# A nanobody interface on ribosome hibernation promoting factor

Target sequence: MKINITARKFKAHDTLKEFIEAEVSSLNKFTDEIMDADVILSFQNSTNSQKTAEIILKVPGQILTATETTDDFPKSVSAVVEKLNRQIQKLKTKRNNH

Starting nanobody (VHH) sequence: QVQLVESGGGLVQPGRSLRLSCAASGYFFRYARMAWYRQAPGKQRELVASISSFGRADYADSVKGRFTISRDNGKNTVYLQMNSLKPEDTAVYYCNVYGSSYWGQGTQVTVSS

A model of the two together, with the target as the first chain:
């Protein structure tokens, strides 16, 4: 799985990048089909610390995406990964059904 | 820097219980997925259980129904409750930040008559 991290209008610290890579890589425990992951970090406004993470996963035949906004990038990333994990589990259940 | 320290291993009889603890330090503990692995002599290290920052747990089939992973974010600690222990559970148990190179030193669990 190839992981790309984009931080809009700021520079993400190496520790945050390391955390994101570990969390996104955790999705591999549920499937080996993820080809690419694009992680987009942004602020929703300039007066609040509203920190958005969007993650786009490319899997065979489709794209899975989720977004979360919280007061902290690690928190937002963790929430997005949890949403994507649920989408992956639903996809596996669907593929196992007729 | 992330540090992981396991404790709670020991020698127990089959059918008994042990609780392992992993004390973690690091900026991201409360948002990180945490895991327990084990490695028996002559075998590859295997994932035993993992827990998301939201408390959702996943288990290896060999331990489902017997082991429970939990976390206390206030104490930066992850636990593995091991019930109904069997000789095949004998291994060194390692704490890990899932998907990372951060590992504890391991704690020995021996299940023997």

The target is ribosome hibernation promoting factor, or possibly one domain of it, from the Bacteroidota/Chlorobiota group. The site is largely helical and spans target residues Thr15 to Phe30 and Asp72 to Arg86. Numbering is sequential along each chain and follows no antibody scheme. All structures and binding effects are model predictions, and experiments might show otherwise. Each round modifies the best design so far, called the parent sequence, and is compared with it.

## CDR2 and CDR1

Round 1 introduces A57T in CDR2, where the binder's Ala57 has no persistent contact with the target. The variant ranks higher and becomes the parent sequence. Thr57 also makes no lasting contact, but neighboring Asp58 gains a salt bridge to target Lys29. The β-branched threonine may act indirectly by steadying the local backbone.

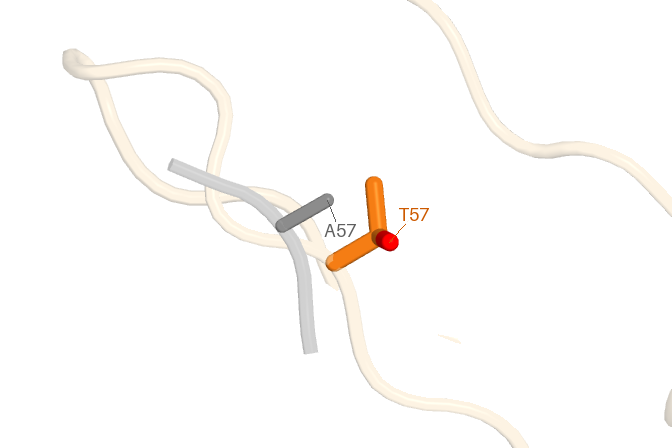
A57T, with no target residue near enough to draw; close-ups show the old side chain in gray, the new one in orange and target residues in blue. Throughout, dashed lines are the polar contacts of just the one model drawn; the text follows the consensus of the predictions, so the two can differ.

Round 2 makes Y31R in CDR1, replacing a tyrosine that lies against target Phe19, Pro74, Lys75 and Ser78. The variant is predicted to bind much more weakly and is dropped. No reliable binding geometry emerges. Arginine probably cannot replace the ring on this partly nonpolar patch, and it would bring positive charge near target Lys75.

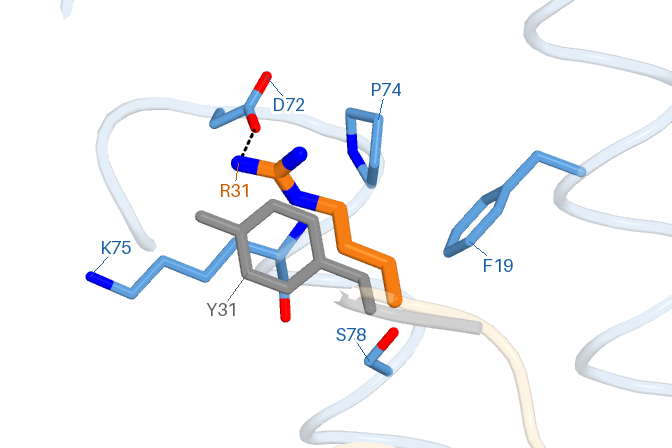
Y31R near target Phe19, Pro74, Lys75 and Ser78.

## Paired positions across the three loops

Round 3 combines R30E in CDR1 with G99A in CDR3. The binder's Arg30 has no stable contact, and its Gly99 only grazes target Ala22. The pair is predicted to improve binding, and both substitutions are carried forward. Glu30 stays out of contact, while Ala99 rests on target Ala22. The binder's Tyr27 also gains contact with target Thr15, and its Arg33 with target Lys29. The added methyl group plausibly fills a small gap, but neither substitution can be credited separately.

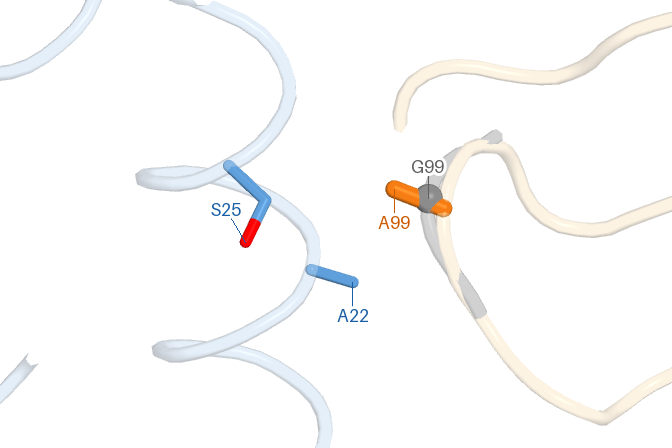
G99A beside target Ala22 and Ser25.

Round 4 pairs F54Y with A99G. The binder's Phe54 covers target Ser78, Ala79 and Glu82, and its Ala99 contacts target Ala22. This design ranks far lower and is discarded. Tyr54 retains only Glu82, while Gly99 merely brushes target Ala22 and Ser25. A poorly accommodated hydroxyl, the missing methyl group or both could be responsible.

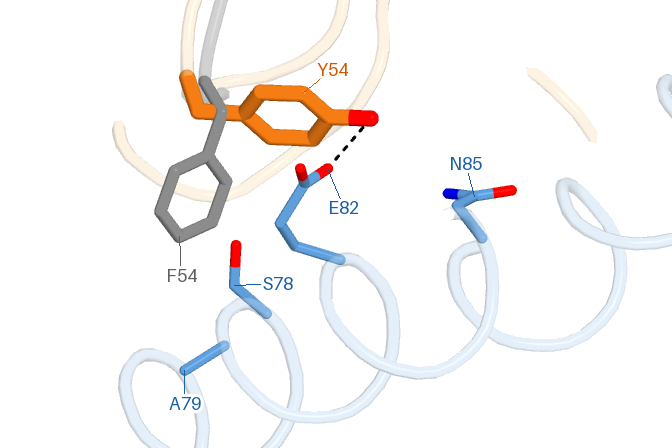
F54Y beside target Ser78, Ala79, Glu82 and Asn85.

## The surface around target Ser26, Lys29 and Ser78

Round 5 tests Y98D in CDR3, where the tyrosine leans on target Ser26 and Lys29. The substitution is predicted to impair binding severely and is not kept. The complex cannot be modelled with confidence. Although aspartate could in principle pair with lysine, it is short and offers little surface for packing.

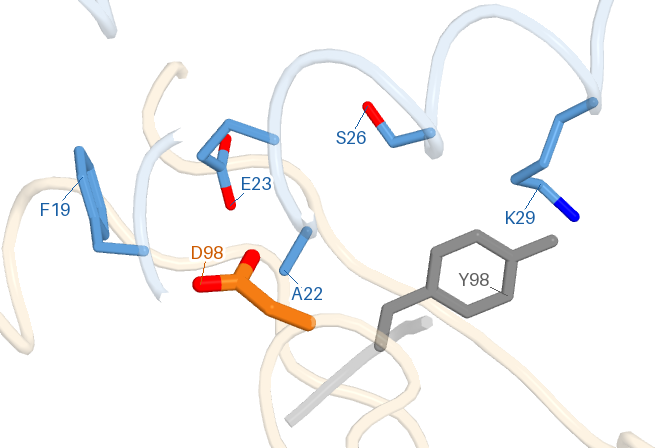
Y98D laid onto the parent's pose, near target Glu23, Ser26 and Lys29.

In round 6, Y98N replaces the same ring on target Ser26 and Lys29 with a neutral amide. This variant also ranks far below the parent sequence, which stays in place. Its position on the target is again uncertain. Since acid and amide fare alike, loss of the large aromatic side chain is a likelier cause than charge.

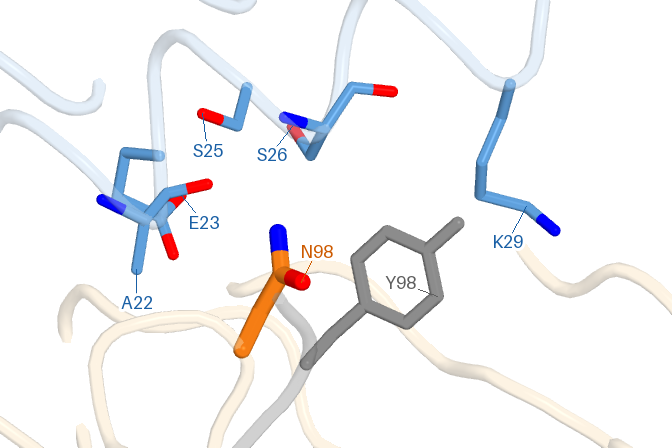
Y98N laid onto the parent's pose, near target Ser26 and Lys29.

Round 7 joins S53L in CDR2 to Y98R. The binder's Ser53 hydrogen-bonds to target Ser78, while Tyr98 contacts target Ser26 and Lys29. The double variant is predicted to bind far more weakly and is rejected. It has no well-defined binding mode. Leucine cannot make the hydrogen bond, and arginine may be repelled by target Lys29, but the two effects are not separable.

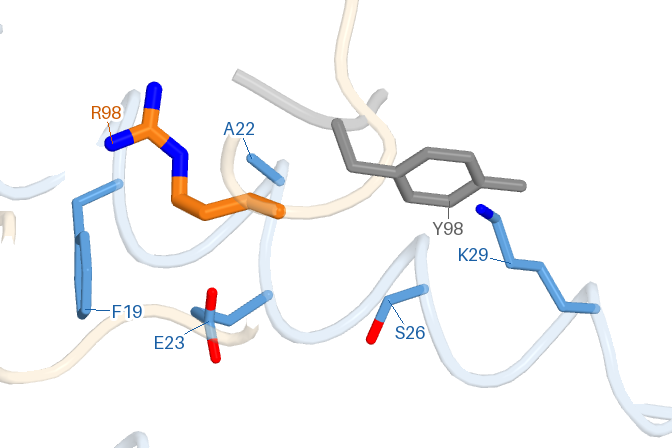
Y98R near target Glu23, Ser26 and Lys29.

## Contacts with target Phe19

Round 8 introduces A32H in CDR1, where the alanine sits against target Phe19. The design ranks much lower and is set aside. No dependable pose is found, possibly because the bulkier, more polar imidazole does not fit a space suited to a methyl group.

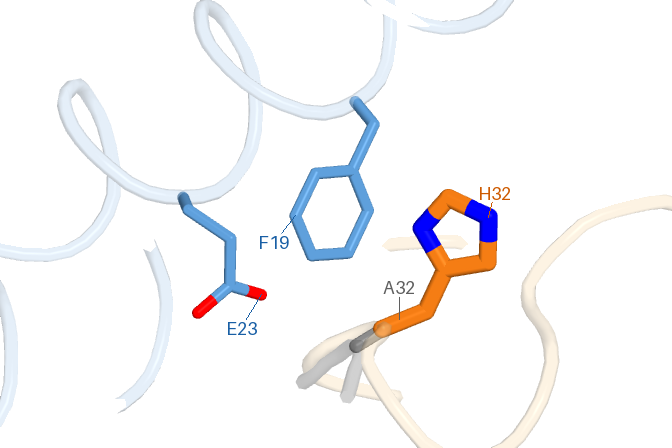
A32H near target Phe19 and Glu23.

Round 9 makes Y27R, exchanging a CDR1 ring that contacts target Thr15 and Phe19. The substitution is predicted to impair binding strongly and is not retained. Arg27 makes only glancing contact with target Asp72. The binder's Tyr31 trades its packing against target Ser78 for a backbone hydrogen bond, and its Arg33 no longer packs against target Lys29. These wider changes suggest that Tyr27 helps seat the whole loop.

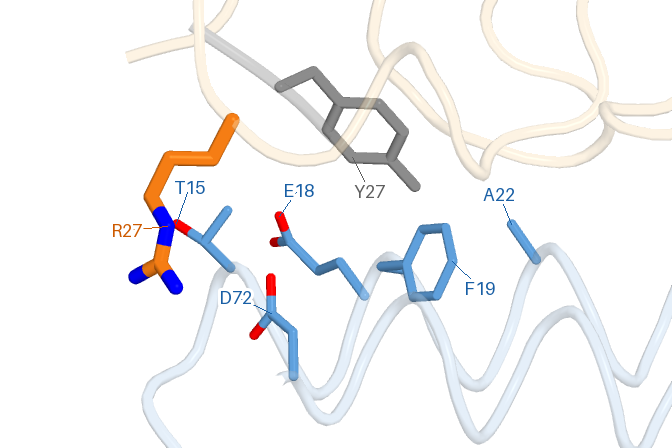
Y27R among target Thr15, Phe19 and Asp72.

## Polar contacts of CDR2

Round 10 tests S53V, replacing the serine that hydrogen-bonds to target Ser78. The variant is predicted to bind much more weakly, so Ser53 stays. No credible placement results. Like leucine, valine adds nonpolar bulk and lacks a hydroxyl, suggesting that this position needs small size, hydrogen bonding or both.

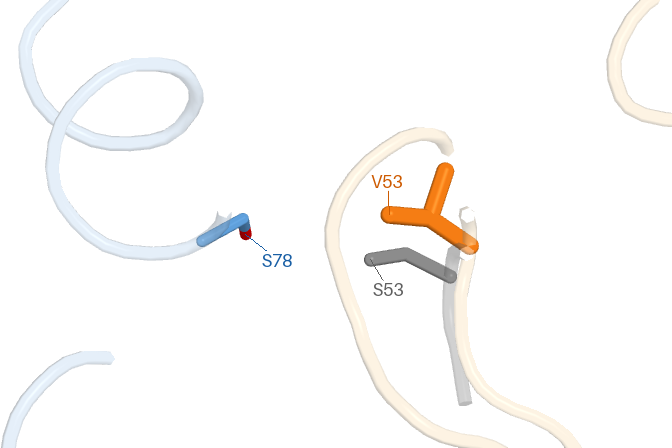
S53V beside target Ser78.

Round 11 applies R56Q. The binder's Arg56 lies against target Glu82 and forms a salt bridge with it, although it is also close to the like charge of target Arg86. The variant ranks far lower and is abandoned. Its binding geometry is unresolved. The salt bridge apparently outweighs any repulsion that the shorter, neutral glutamine would relieve.

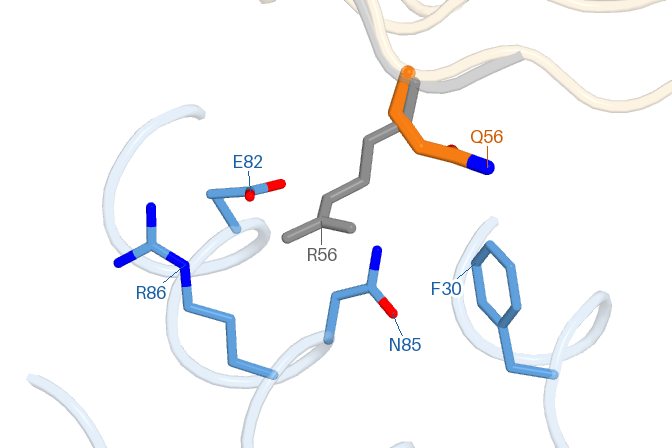
R56Q laid onto the parent's pose, near target Glu82, Asn85 and Arg86.

## Positions facing target Thr15 to Lys29

Round 12 returns to the tyrosine on target Thr15 and Phe19 with Y27W. The change is predicted to impair binding greatly and is discarded. Trp27 contacts target Pro74 instead. Packing is lost between the binder's Tyr31 and target Ser78, and between its Arg33 and target Lys29. Both of these losses also occur with Y27R, which suggests that the loop depends on tyrosine's particular shape and that aromatic character alone is insufficient.

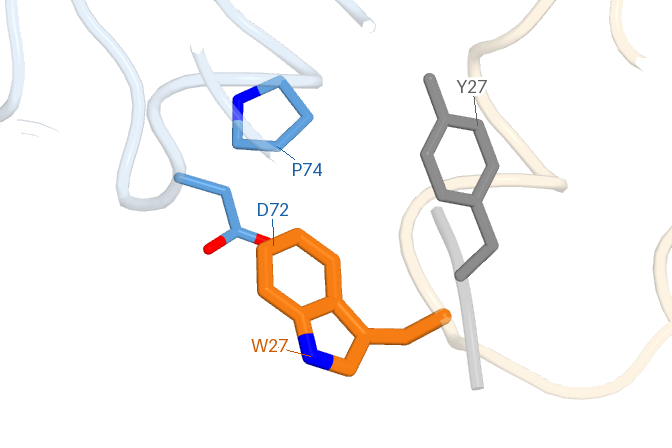
Y27W with the parent laid onto the new pose, near target Asp72 and Pro74.

Round 13 combines S50P and D58S in CDR2. The binder's Ser50 lightly touches target Lys29, while Asp58 rests against that lysine and forms a salt bridge with it. The design ranks far lower, and neither substitution is kept. Both new residues lack lasting contacts, and the binder's Tyr31, Ala32 and Arg33 lose their packing against target Ser78, Phe19 and Lys29, respectively. Arg33 gains a salt bridge to target Glu82, and the binder's Ala99 meets target Ser25. This rearrangement could reflect the lost charge, backbone distortion by proline or both.

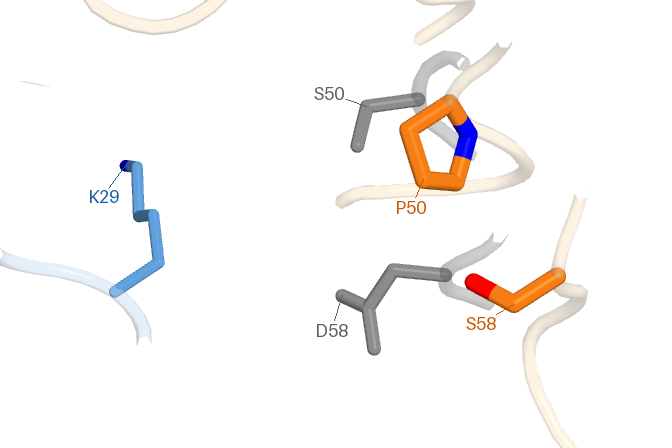
S50P and D58S near target Lys29.

Round 14 introduces R33N in CDR1. The arginine contacts target Lys29 and shares a backbone hydrogen bond with target Glu23. The variant is predicted to bind far more weakly and is dropped. No convincing complex is obtained. Asparagine probably lacks the reach to maintain these interactions, and it also removes a positive charge near an acidic target residue.

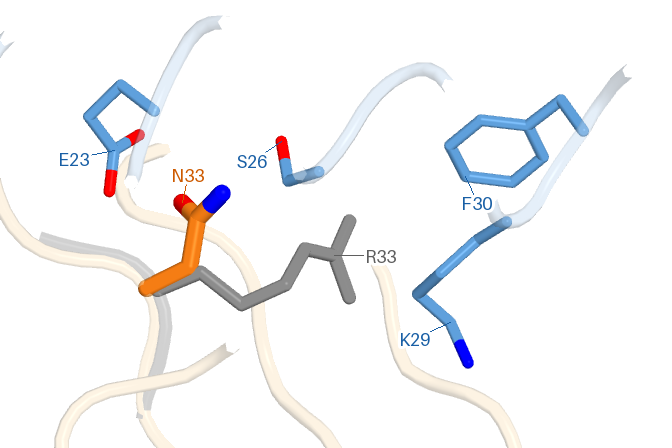
R33N laid onto the parent's pose, near target Glu23, Ser26, Lys29 and Phe30.

## Aromatic contacts of CDR1 and CDR2

Round 15 pairs Y31R with F54Y. The binder's Tyr31 contacts target Phe19, Pro74, Lys75 and Ser78, and its Phe54 contacts target Ser78, Ala79 and Glu82. The combination ranks much lower and is not adopted. It yields no trustworthy pose. Y31R alone has a similar effect in round 2 and could account for this result, leaving the contribution of F54Y unknown.

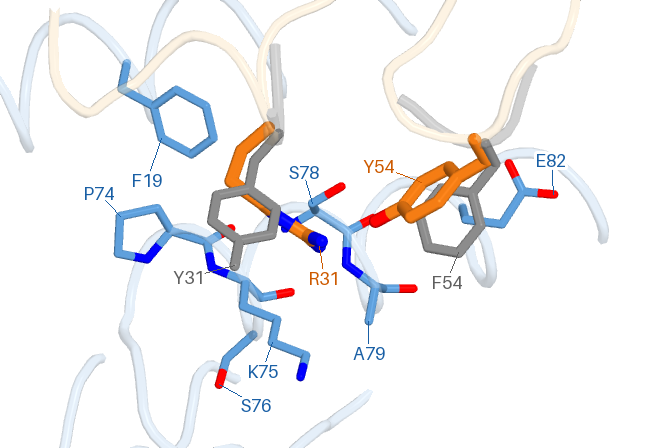
Y31R and F54Y laid onto the parent's pose, near target Phe19, Pro74, Ser78 and Glu82.

## CDR3 near target Glu18

Round 16 makes S101K, where the binder's serine has no sustained contact with the target. The variant is predicted to bind more tightly and becomes the parent sequence. Lys101 forms a salt bridge with target Glu18, which also hydrogen-bonds to the binder's Tyr102. Lysine's length and charge likely add an interaction without sacrificing an existing one.

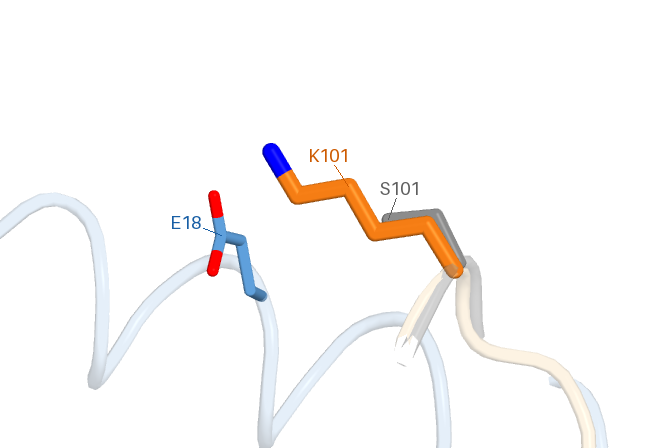
S101K beside target Glu18.

## The resulting interface

The best design overall carries R30E, A57T, G99A and S101K. It ranks far higher than the starting nanobody, and its interface is predicted with confidence.

Final sequence: QVQLVESGGGLVQPGRSLRLSCAASGYFFEYARMAWYRQAPGKQRELVASISSFGRTDYADSVKGRFTISRDNGKNTVYLQMNSLKPEDTAVYYCNVYASKYWGQGTQVTVSS

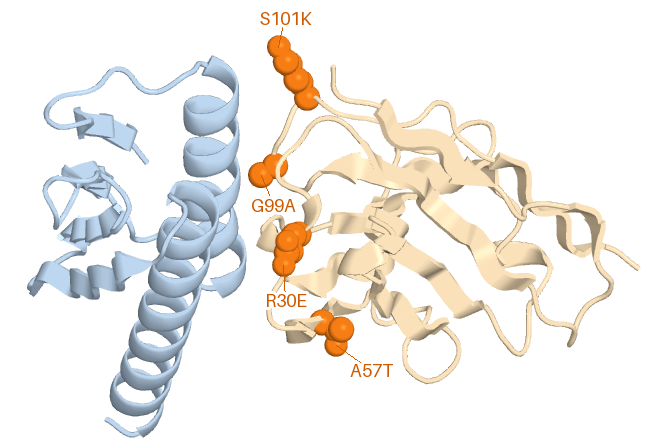
The final complex, with the target in pale blue, the binder in pale orange and side chains that differ from the start as orange spheres.

The predictions favor a close-fitting cluster around target Phe19, formed by the binder's Tyr27, Tyr31, small Ala32 and Phe28, the last of which is never varied. They also favor a large ring at binder position 98 against target Ser26 and Lys29, and a small hydroxyl side chain at position 53 for target Ser78. Phe54 over target Ala79 and Ala99 against target Ala22 fit well in the models, although their substitutions are tested only in pairs.

Among polar contacts, the predictions favor long basic side chains at binder positions 33, 56 and 101, facing target Glu23, Glu82 and Glu18, respectively. An acid at position 58 appears to suit target Lys29, though it too is changed only in a pair. The models argue against replacing the tyrosines at 27, 31 and 98 with the residues tried, adding bulk at 32 or 53, or exchanging Arg33 or Arg56 for shorter neutral residues. The predicted gains all come from positions that previously made little or no contact.